Substitutions in a minibinder against the flagellar assembly factor FliW

The target was FliW from a Deltaproteobacteria bacterium, possibly a single domain of it: MGEAARQAVAETVAVRSQRFGDYEVPAERILRFPEGLVGFPEARHFVLLDSSHPGSPFRYLLCLDLPELGFVVCDAAHVCPGYVADVPRPAEVPAEDLAVLALVTVPADPRQMTANLMAPLLVDCRSGRGRQVVLDTGRHPIRYPLLAPPATPA

The starting design was an 87-residue minibinder: HDFFAEVASQIESMSADEKKDTVTIKTKDGVVIEFAVADVERYGSSGFKYFRKGLELAKSAGLKERFARAIATIIALLSEAMEIASR

Predicted complex (target, then binder):
Amino acid sequence: MGEAARQAVAETVAVRSQRFGDYEVPAERILRFPEGLVGFPEARHFVLLDSSHPGSPFRYLLCLDLPELGFVVCDAAHVCPGYVADVPRPAEVPAEDLAVLALVTVPADPRQMTANLMAPLLVDCRSGRGRQVVLDTGRHPIRYPLLAPPATPA
Amino acid sequence: HDFFAEVASQIESMSADEKKDTVTIKTKDGVVIEFAVADVERYGSSGFKYFRKGLELAKSAGLKERFARAIATIIALLSEAMEIASR
């Protein structure tokens, strides 16, 4: 009776990273970016991993094609309320299935960590298809502070 | 390496302003940073790796629960960010 259950076991993919650790990820959770990322057109297959703690706003986006390539990301709607309304939503993707992620830069002084709101990653959670879009409105900063109070004009 | 201890050692004082609904961290290098509690609560989760240690520290400084949780969130975020940057 155990043989049928073993034959139904889902495939996993090993991901090994010196910077981010080692993971086993179900193959169905691989994200596909057919156009890659800005500056990395051959980086087309990724896994999105939670950080070491489920409550953290940080997640890791690790590339399978370029094993040492990885990014820290955050949920853009979580860190900047109202931001998602400015993002062009693909008409075929319902809002509840769209994840809007921002690349995070964590400098040596973490008080100055930022999110890139000019070039979000849009992920359709049902299909696993993603793309990076560049917003050309002039209203979305490359370096949005994550731990600063709202800016007050001088 | 103990990233919580490293962040905590840089903090001179922690305070809250109930009327403004803000918390303030003053660092030993003289930087004063004020956060709106509502802004910190958007990160929201008590599940951060270092949250419980931060909460104990903030409560030992005399902060009421809601403000202590906000300070704990900030310290936990800084500690995790420092850990990430060390990779």

The site on FliW was made largely of loops. It included the stretch from Ser51 to Phe58, a hydrophobic patch where Phe58 joined Tyr60, Val72 and Val106, a loop carrying Pro110 and Arg111, and Leu146 and Leu147 near the C-terminus. The binder met this surface with its fourth helix, supported by its third strand, second and third helices, and several loops.

All structures and effects described here came from computation, and none was measured in an experiment. Every substitution was in the binder, and each mutant was built on and compared with the current lead, initially the starting design.

1. The first mutant combined p.Phe48Trp and p.Arg87Pro, both in loops. Phe48 had rested on target Gly55, Ser56 and Pro57, while Arg87 lay against target Arg19 and hydrogen-bonded to Tyr60. The pair ranked lower. No reliable binding arrangement emerged, so the larger ring and the restrictive proline both remained possible causes.

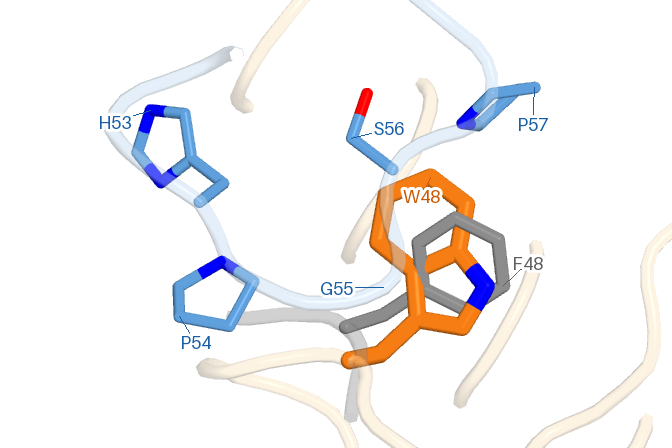
Binder p.Phe48Trp beside target His53 through Pro57, with the old side chain in gray, the new one in orange and target residues in blue. Each close-up shows one of several predicted models, with close polar atoms joined by dashes; only those that persist from model to model count as bonds in the text.

2. In the third strand, p.Val31Ala trimmed a valine that only grazed target Arg111. The ranking was essentially unchanged, and the lead stayed. Alanine made similarly faint contact, suggesting that the valine's methyl groups contributed little in this design.

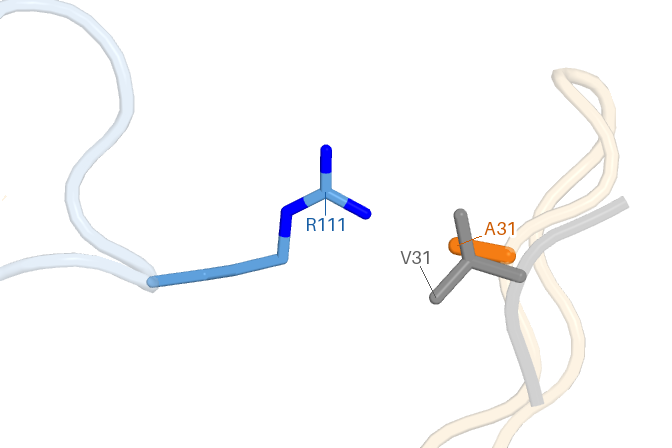
Binder p.Val31Ala next to target Arg111.

3. The substitution p.Tyr43Val replaced a second-helix tyrosine that contacted target Pro57 and Val79 and hydrogen-bonded to the backbone of Leu146. The calculation disfavored it, and the binder could not be placed with confidence. A short, branched side chain probably could not span the same surface, and valine is also a poor helix former.

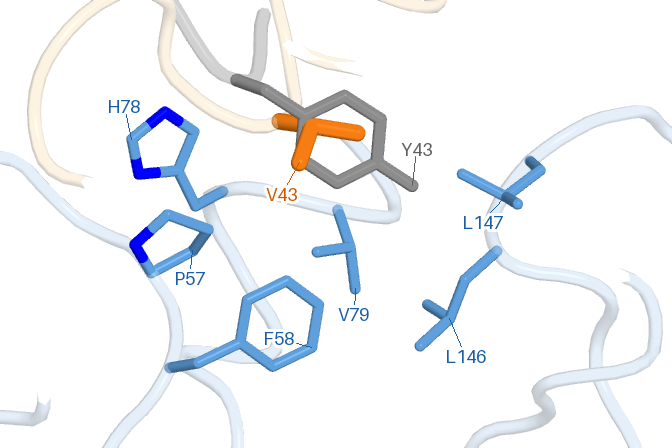
Binder p.Tyr43Val among target Pro57, His78, Val79 and Leu146.

4. Next, p.Arg42Met was paired with p.Ile84Glu. Arg42 in the second helix had leaned on target Pro81, and Ile84 in the fourth sat among target Phe58, Tyr60, Val72 and Val106. This mutant was predicted to bind worse and gave no dependable model of the complex. Burying a carboxylate in a hydrophobic patch was a plausible cause, although neither substitution was tested alone.

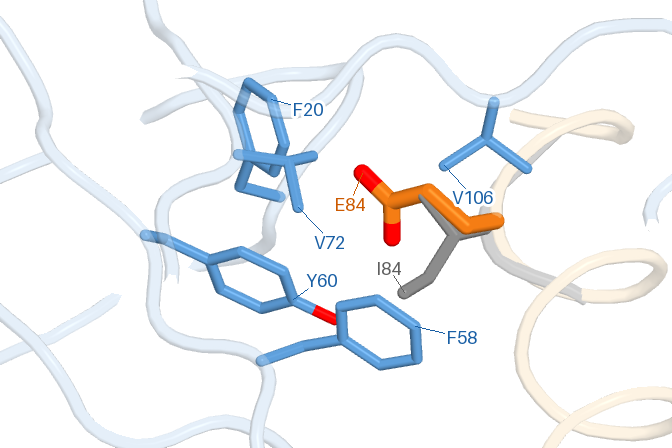
Binder p.Ile84Glu, overlaid on the lead's pose, with target Phe58, Tyr60, Val72 and Val106.

5. Together, p.Ile33Val and p.Gly47Ser altered a third-strand residue lying against target Arg111 and a loop glycine whose backbone hydrogen-bonded to target His53. The result ranked lower, with its position on FliW uncertain. The loop may have needed glycine's backbone freedom, or the strand may have missed isoleucine's reach.

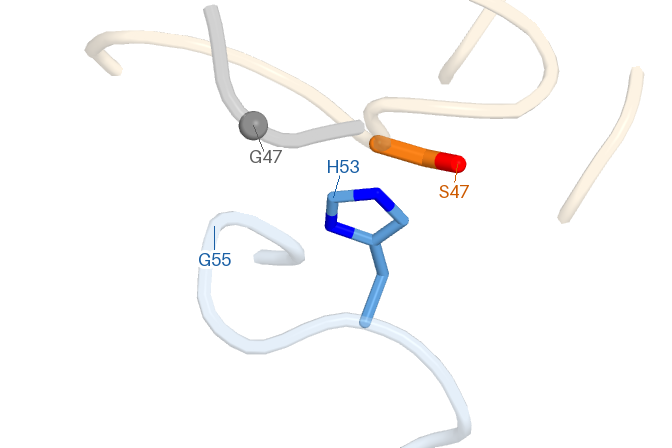
Binder p.Gly47Ser, superimposed on the lead's pose, near target His53 and Gly55.

6. This mutant carried p.Phe48Tyr, at the ring resting on target Gly55 through Pro57, and p.Ala81Leu, at a fourth-helix alanine touching target Met113. The combination was computed to be unfavorable, and no trustworthy contacts could be assigned. Leucine might have crowded a close-fitting part of the helix, but the added hydroxyl could not be excluded as the cause.

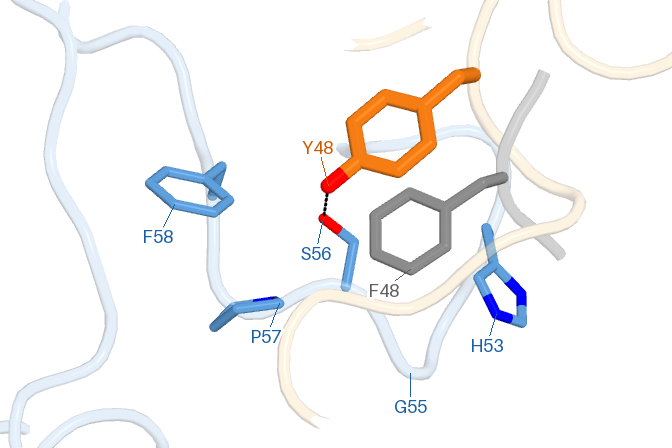
Binder p.Phe48Tyr alongside target His53 and Gly55 through Phe58.

7. With p.Glu80Arg, the charge was reversed at a fourth-helix residue that hydrogen-bonded to target Ser51 and Ser56 and lay against Phe58. Predicted binding was worse, and the binder found no well-defined placement. Arginine is longer and donates hydrogen bonds where glutamate accepts them, so it probably fitted poorly among these serines.

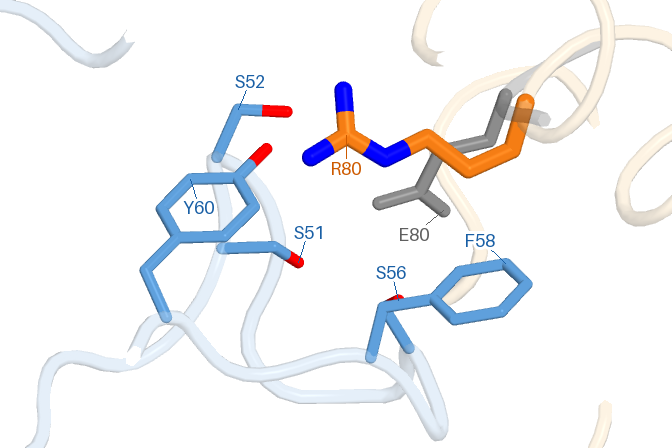
Binder p.Glu80Arg, laid onto the lead's pose, with target Ser51, Ser56, Phe58 and Tyr60.

8. The loop substitution p.Ser45Gln lengthened a residue that just brushed target Gly55. The calculation was about indifferent to it, and it was not kept. Glutamine only skimmed target Pro54, consistent with a position at the fringe of the interface.

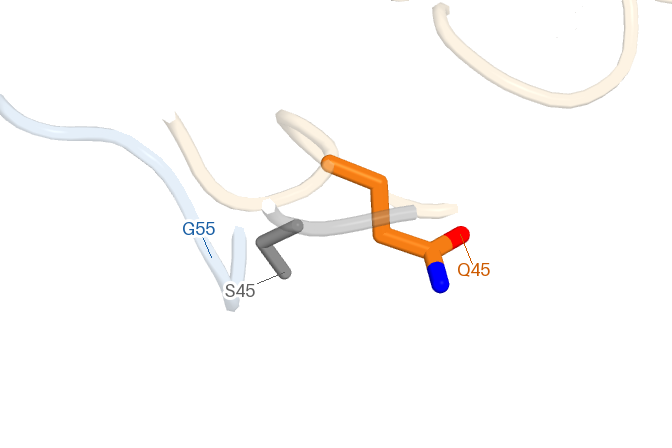
Binder p.Ser45Gln near target Gly55.

9. Here p.Phe48Gly removed the ring from target Gly55, Ser56 and Pro57, while p.Ala85Leu enlarged a fourth-helix residue that scarcely reached target Val106 and Pro107. The mutant ranked far higher and became the current lead. Leu85 nestled against target Val106, Pro107, Ala108 and Pro110, Gly48 kept only marginal contact with target Pro54, and binder Glu80 gained a hydrogen bond to target Tyr60. Leucine likely covered unused nonpolar surface, and glycine may have relaxed the loop, but their contributions were not separated.

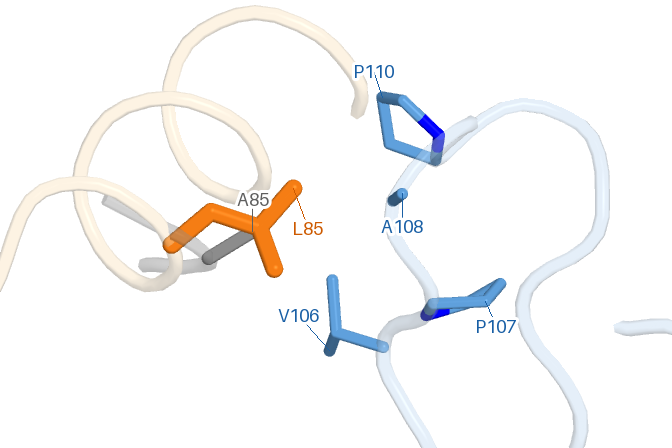
Binder p.Ala85Leu with target Val106, Pro107, Ala108 and Pro110.

10. The substitution p.Glu80Asp shortened the glutamate, which now hydrogen-bonded to target Ser51, Ser56 and Tyr60 and contacted His53 and Phe58. It was strongly disfavored by the calculation. Aspartate retained only the Ser56 bond and the Phe58 contact. Elsewhere, binder Thr27 lost its hydrogen bond to target Arg111, and binder Arg87 shifted its packing from target Arg19 to Tyr60. With the charge preserved, insufficient reach was the likely problem.

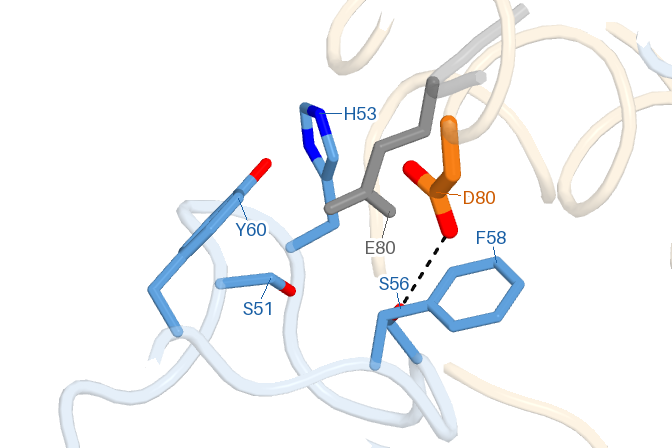
Binder p.Glu80Asp among target Ser51, His53, Ser56, Phe58 and Tyr60.

11. In the second strand, p.Thr27Phe replaced the threonine that hydrogen-bonded to target Arg111. This mutant was predicted to bind better and took over as the lead. The ring lay against Arg111, while binder Ala81 lost its contact with target Met113. Aromatic faces pair well with arginine through stacking and cation–π attraction, which may have outweighed the lost hydrogen bond.

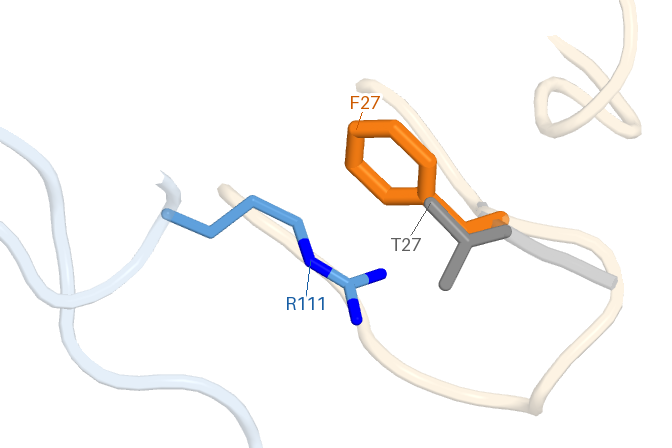
Binder p.Thr27Phe beside target Arg111.

12. The next mutant joined p.Val31Ser with p.Arg42Ala. By this stage Val31 was packed against target Arg111, and Arg42 still met target Pro81. The pair ranked lower. Ser31 formed a hydrogen bond to Arg111, whereas Ala42 hardly reached the target, at His78. The new bond apparently did not repay the packing lost at one or both positions.

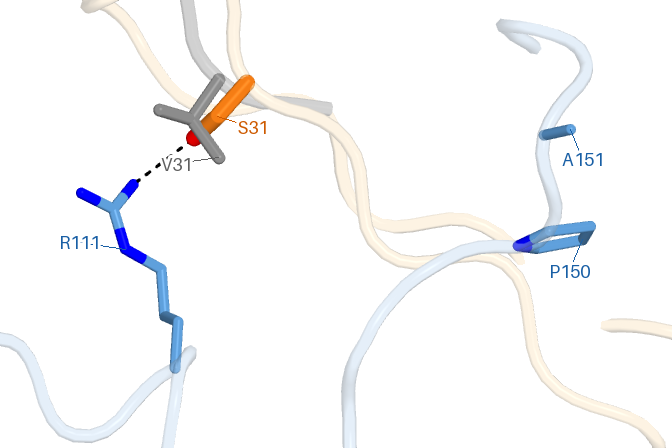
Binder p.Val31Ser with target Arg111, Pro150 and Ala151.

13. With p.Phe35Met, a flexible chain replaced a third-strand ring that touched target Leu147. The calculation favored the change, making this the current lead. Met35 kept the Leu147 contact, and further packing appeared between binder Ile33 and target Leu147, binder Arg42 and target His78, and binder Tyr43 and target Pro57, the last a contact also seen at the start. Methionine may have let its neighbors settle closer to FliW.

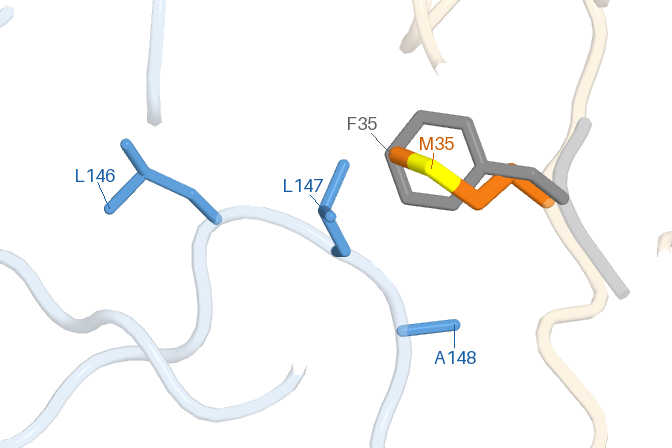
Binder p.Phe35Met near target Leu146, Leu147 and Ala148.

14. The substitutions p.Phe27Val and p.Arg87Glu changed the ring on target Arg111 and the terminal arginine, which lay along target Arg19 and hydrogen-bonded to its backbone. They were computed to be unfavorable. Val27 made only glancing contact with Arg111, and Glu87 had no stable partner. Binder Tyr43 also lost its packing with target Leu146, as did binder Ala81 with target Pro110. Either substitution could have been responsible, since both gave up contacts.

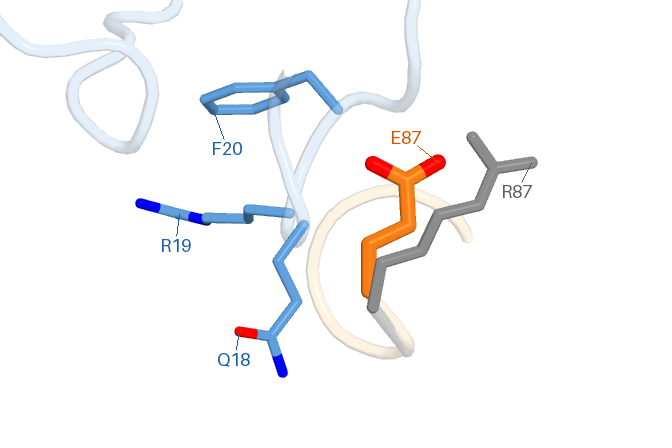
Binder p.Arg87Glu next to target Gln18, Arg19 and Phe20.

15. Another pairing was p.Tyr43Ile with p.Glu80Gln. Tyr43 had spanned target Pro57, His78, Val79 and Leu146, bonding to the Leu146 backbone, and Glu80 had bonded to target Ser51, Ser56 and Tyr60. The mutant ranked about level with the lead and was not carried forward. Ile43 touched only Pro57, while Gln80 kept the Ser56 bond and the packing with target His53 and Phe58. A new backbone-to-backbone hydrogen bond between binder Ser45 and target Gly55 may have offset the losses. Glutamine's length probably suited the site better than aspartate's, and the contrast with valine at position 43 could have reflected isoleucine's size or the changed background.

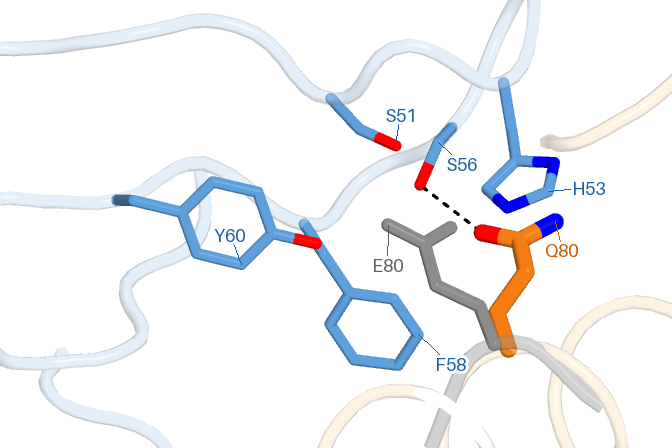
Binder p.Glu80Gln among target Ser51, His53, Ser56, Phe58 and Tyr60.

16. The substitution p.Ile33Gln put a polar side chain where isoleucine had contacted target Arg111 and Leu147. Predicted binding hardly moved, so isoleucine stayed. Gln33 lay against Leu147 and hydrogen-bonded to its backbone, but no longer packed with Arg111. Binder Thr22 picked up target Pro150, while binder Ala81 lost target Pro110. Gains and losses seemed to cancel.

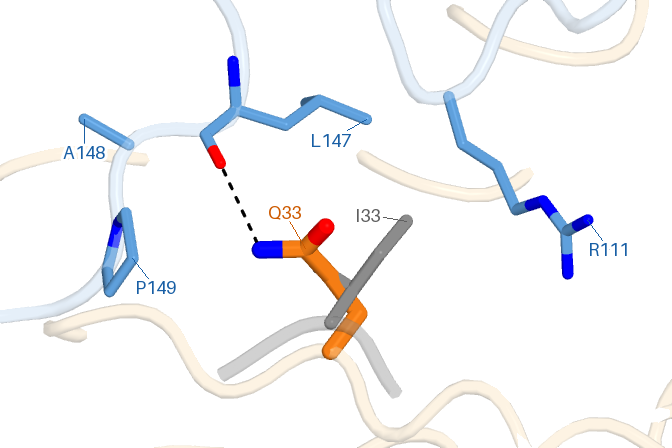
Binder p.Ile33Gln with target Arg111, Leu147, Ala148 and Pro149.

17. Both p.Lys49Leu and p.Glu83Asn lay near target His53, which Lys49 in the third helix now only brushed and Glu83 in the fourth held by a hydrogen bond. The calculation disfavored this mutant. Leu49 made no persistent contact, and Asn83 was almost out of reach of the histidine. Loss of that bond was a reasonable explanation, though an effect of the leucine remained possible.

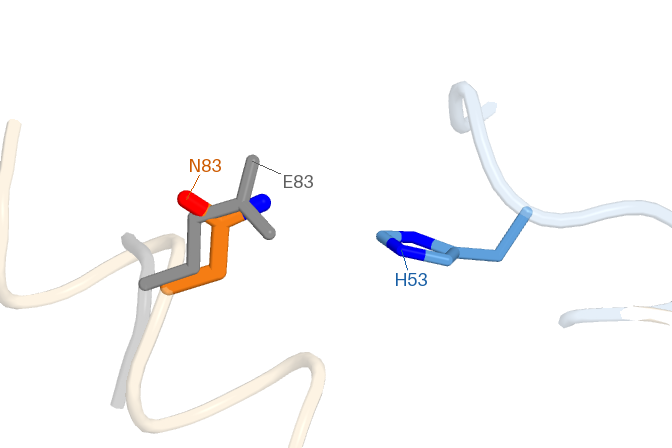
Binder p.Glu83Asn beside target His53.

18. With p.Tyr43Phe, the binder gave up the hydroxyl of the tyrosine that bonded to the backbone of target Leu146 and covered Pro57, His78, Val79 and Leu146. The change was computed to be roughly neutral, and the lead was retained. Phenylalanine kept all of that packing without the hydrogen bond, suggesting that the bond added little.

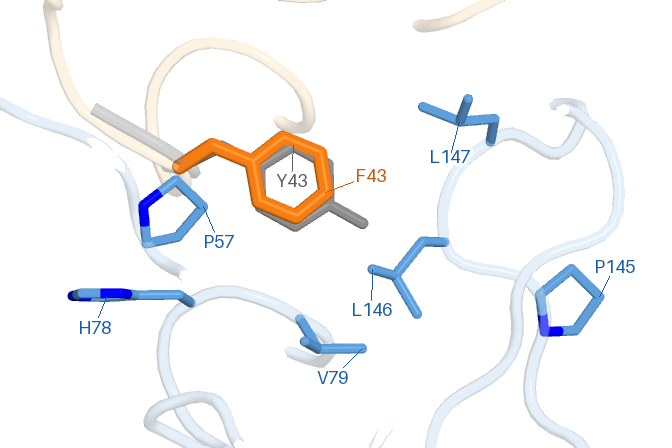
Binder p.Tyr43Phe among target Pro57, His78, Val79 and Leu146.

The best design overall was mutant 13, which carried p.Thr27Phe, p.Phe35Met, p.Phe48Gly and p.Ala85Leu. It ranked far higher than the start, and its interface was predicted with confidence.

Its sequence was: HDFFAEVASQIESMSADEKKDTVTIKFKDGVVIEMAVADVERYGSSGGKYFRKGLELAKSAGLKERFARAIATIIALLSEAMEILSR

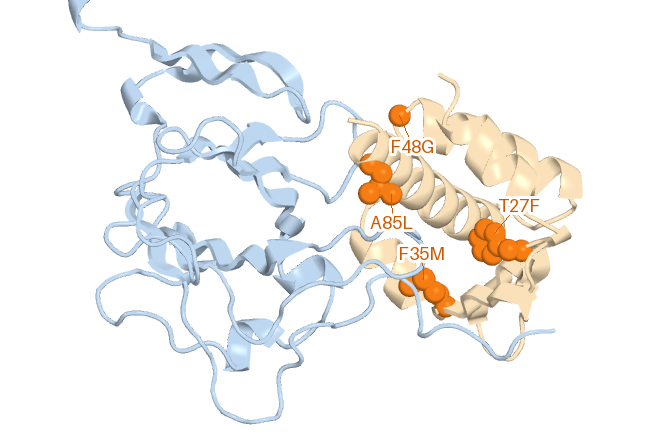
The whole final complex, with FliW in pale blue, the binder in pale orange and side chains that differ from the start as orange spheres.

Against FliW, the predictions favored a fourth helix with a closely fitted hydrophobic face. Binder Leu77 and Ile84 covered the region around target Phe58, while binder Leu78, Ala81, Met82 and Leu85 met the loop around target Pro110. The large gain came from leucine at 85 together with glycine at 48. Beside that face, binder position 80 appeared to need a polar side chain of glutamate's length, with glutamine tolerated in the one pairing tried.

Around the helix, the predictions favored an aromatic ring at binder position 27 against target Arg111, which also formed a salt bridge with binder Asp29, and a flexible hydrophobic residue at 35 against target Leu147. Binder position 43 suited a sizable hydrophobic side chain and did not need a hydroxyl. Positions 33 and 45 accepted glutamine without clear benefit.

The clearest binder changes to avoid, according to the calculation, were aspartate or arginine at 80 and, at least in the starting design, valine at 43. Others were disfavored only in pairs and so remained less certain: a charge at 84, more bulk at 48 or 81, and replacement of Arg42, Gly47, Glu83 or Arg87.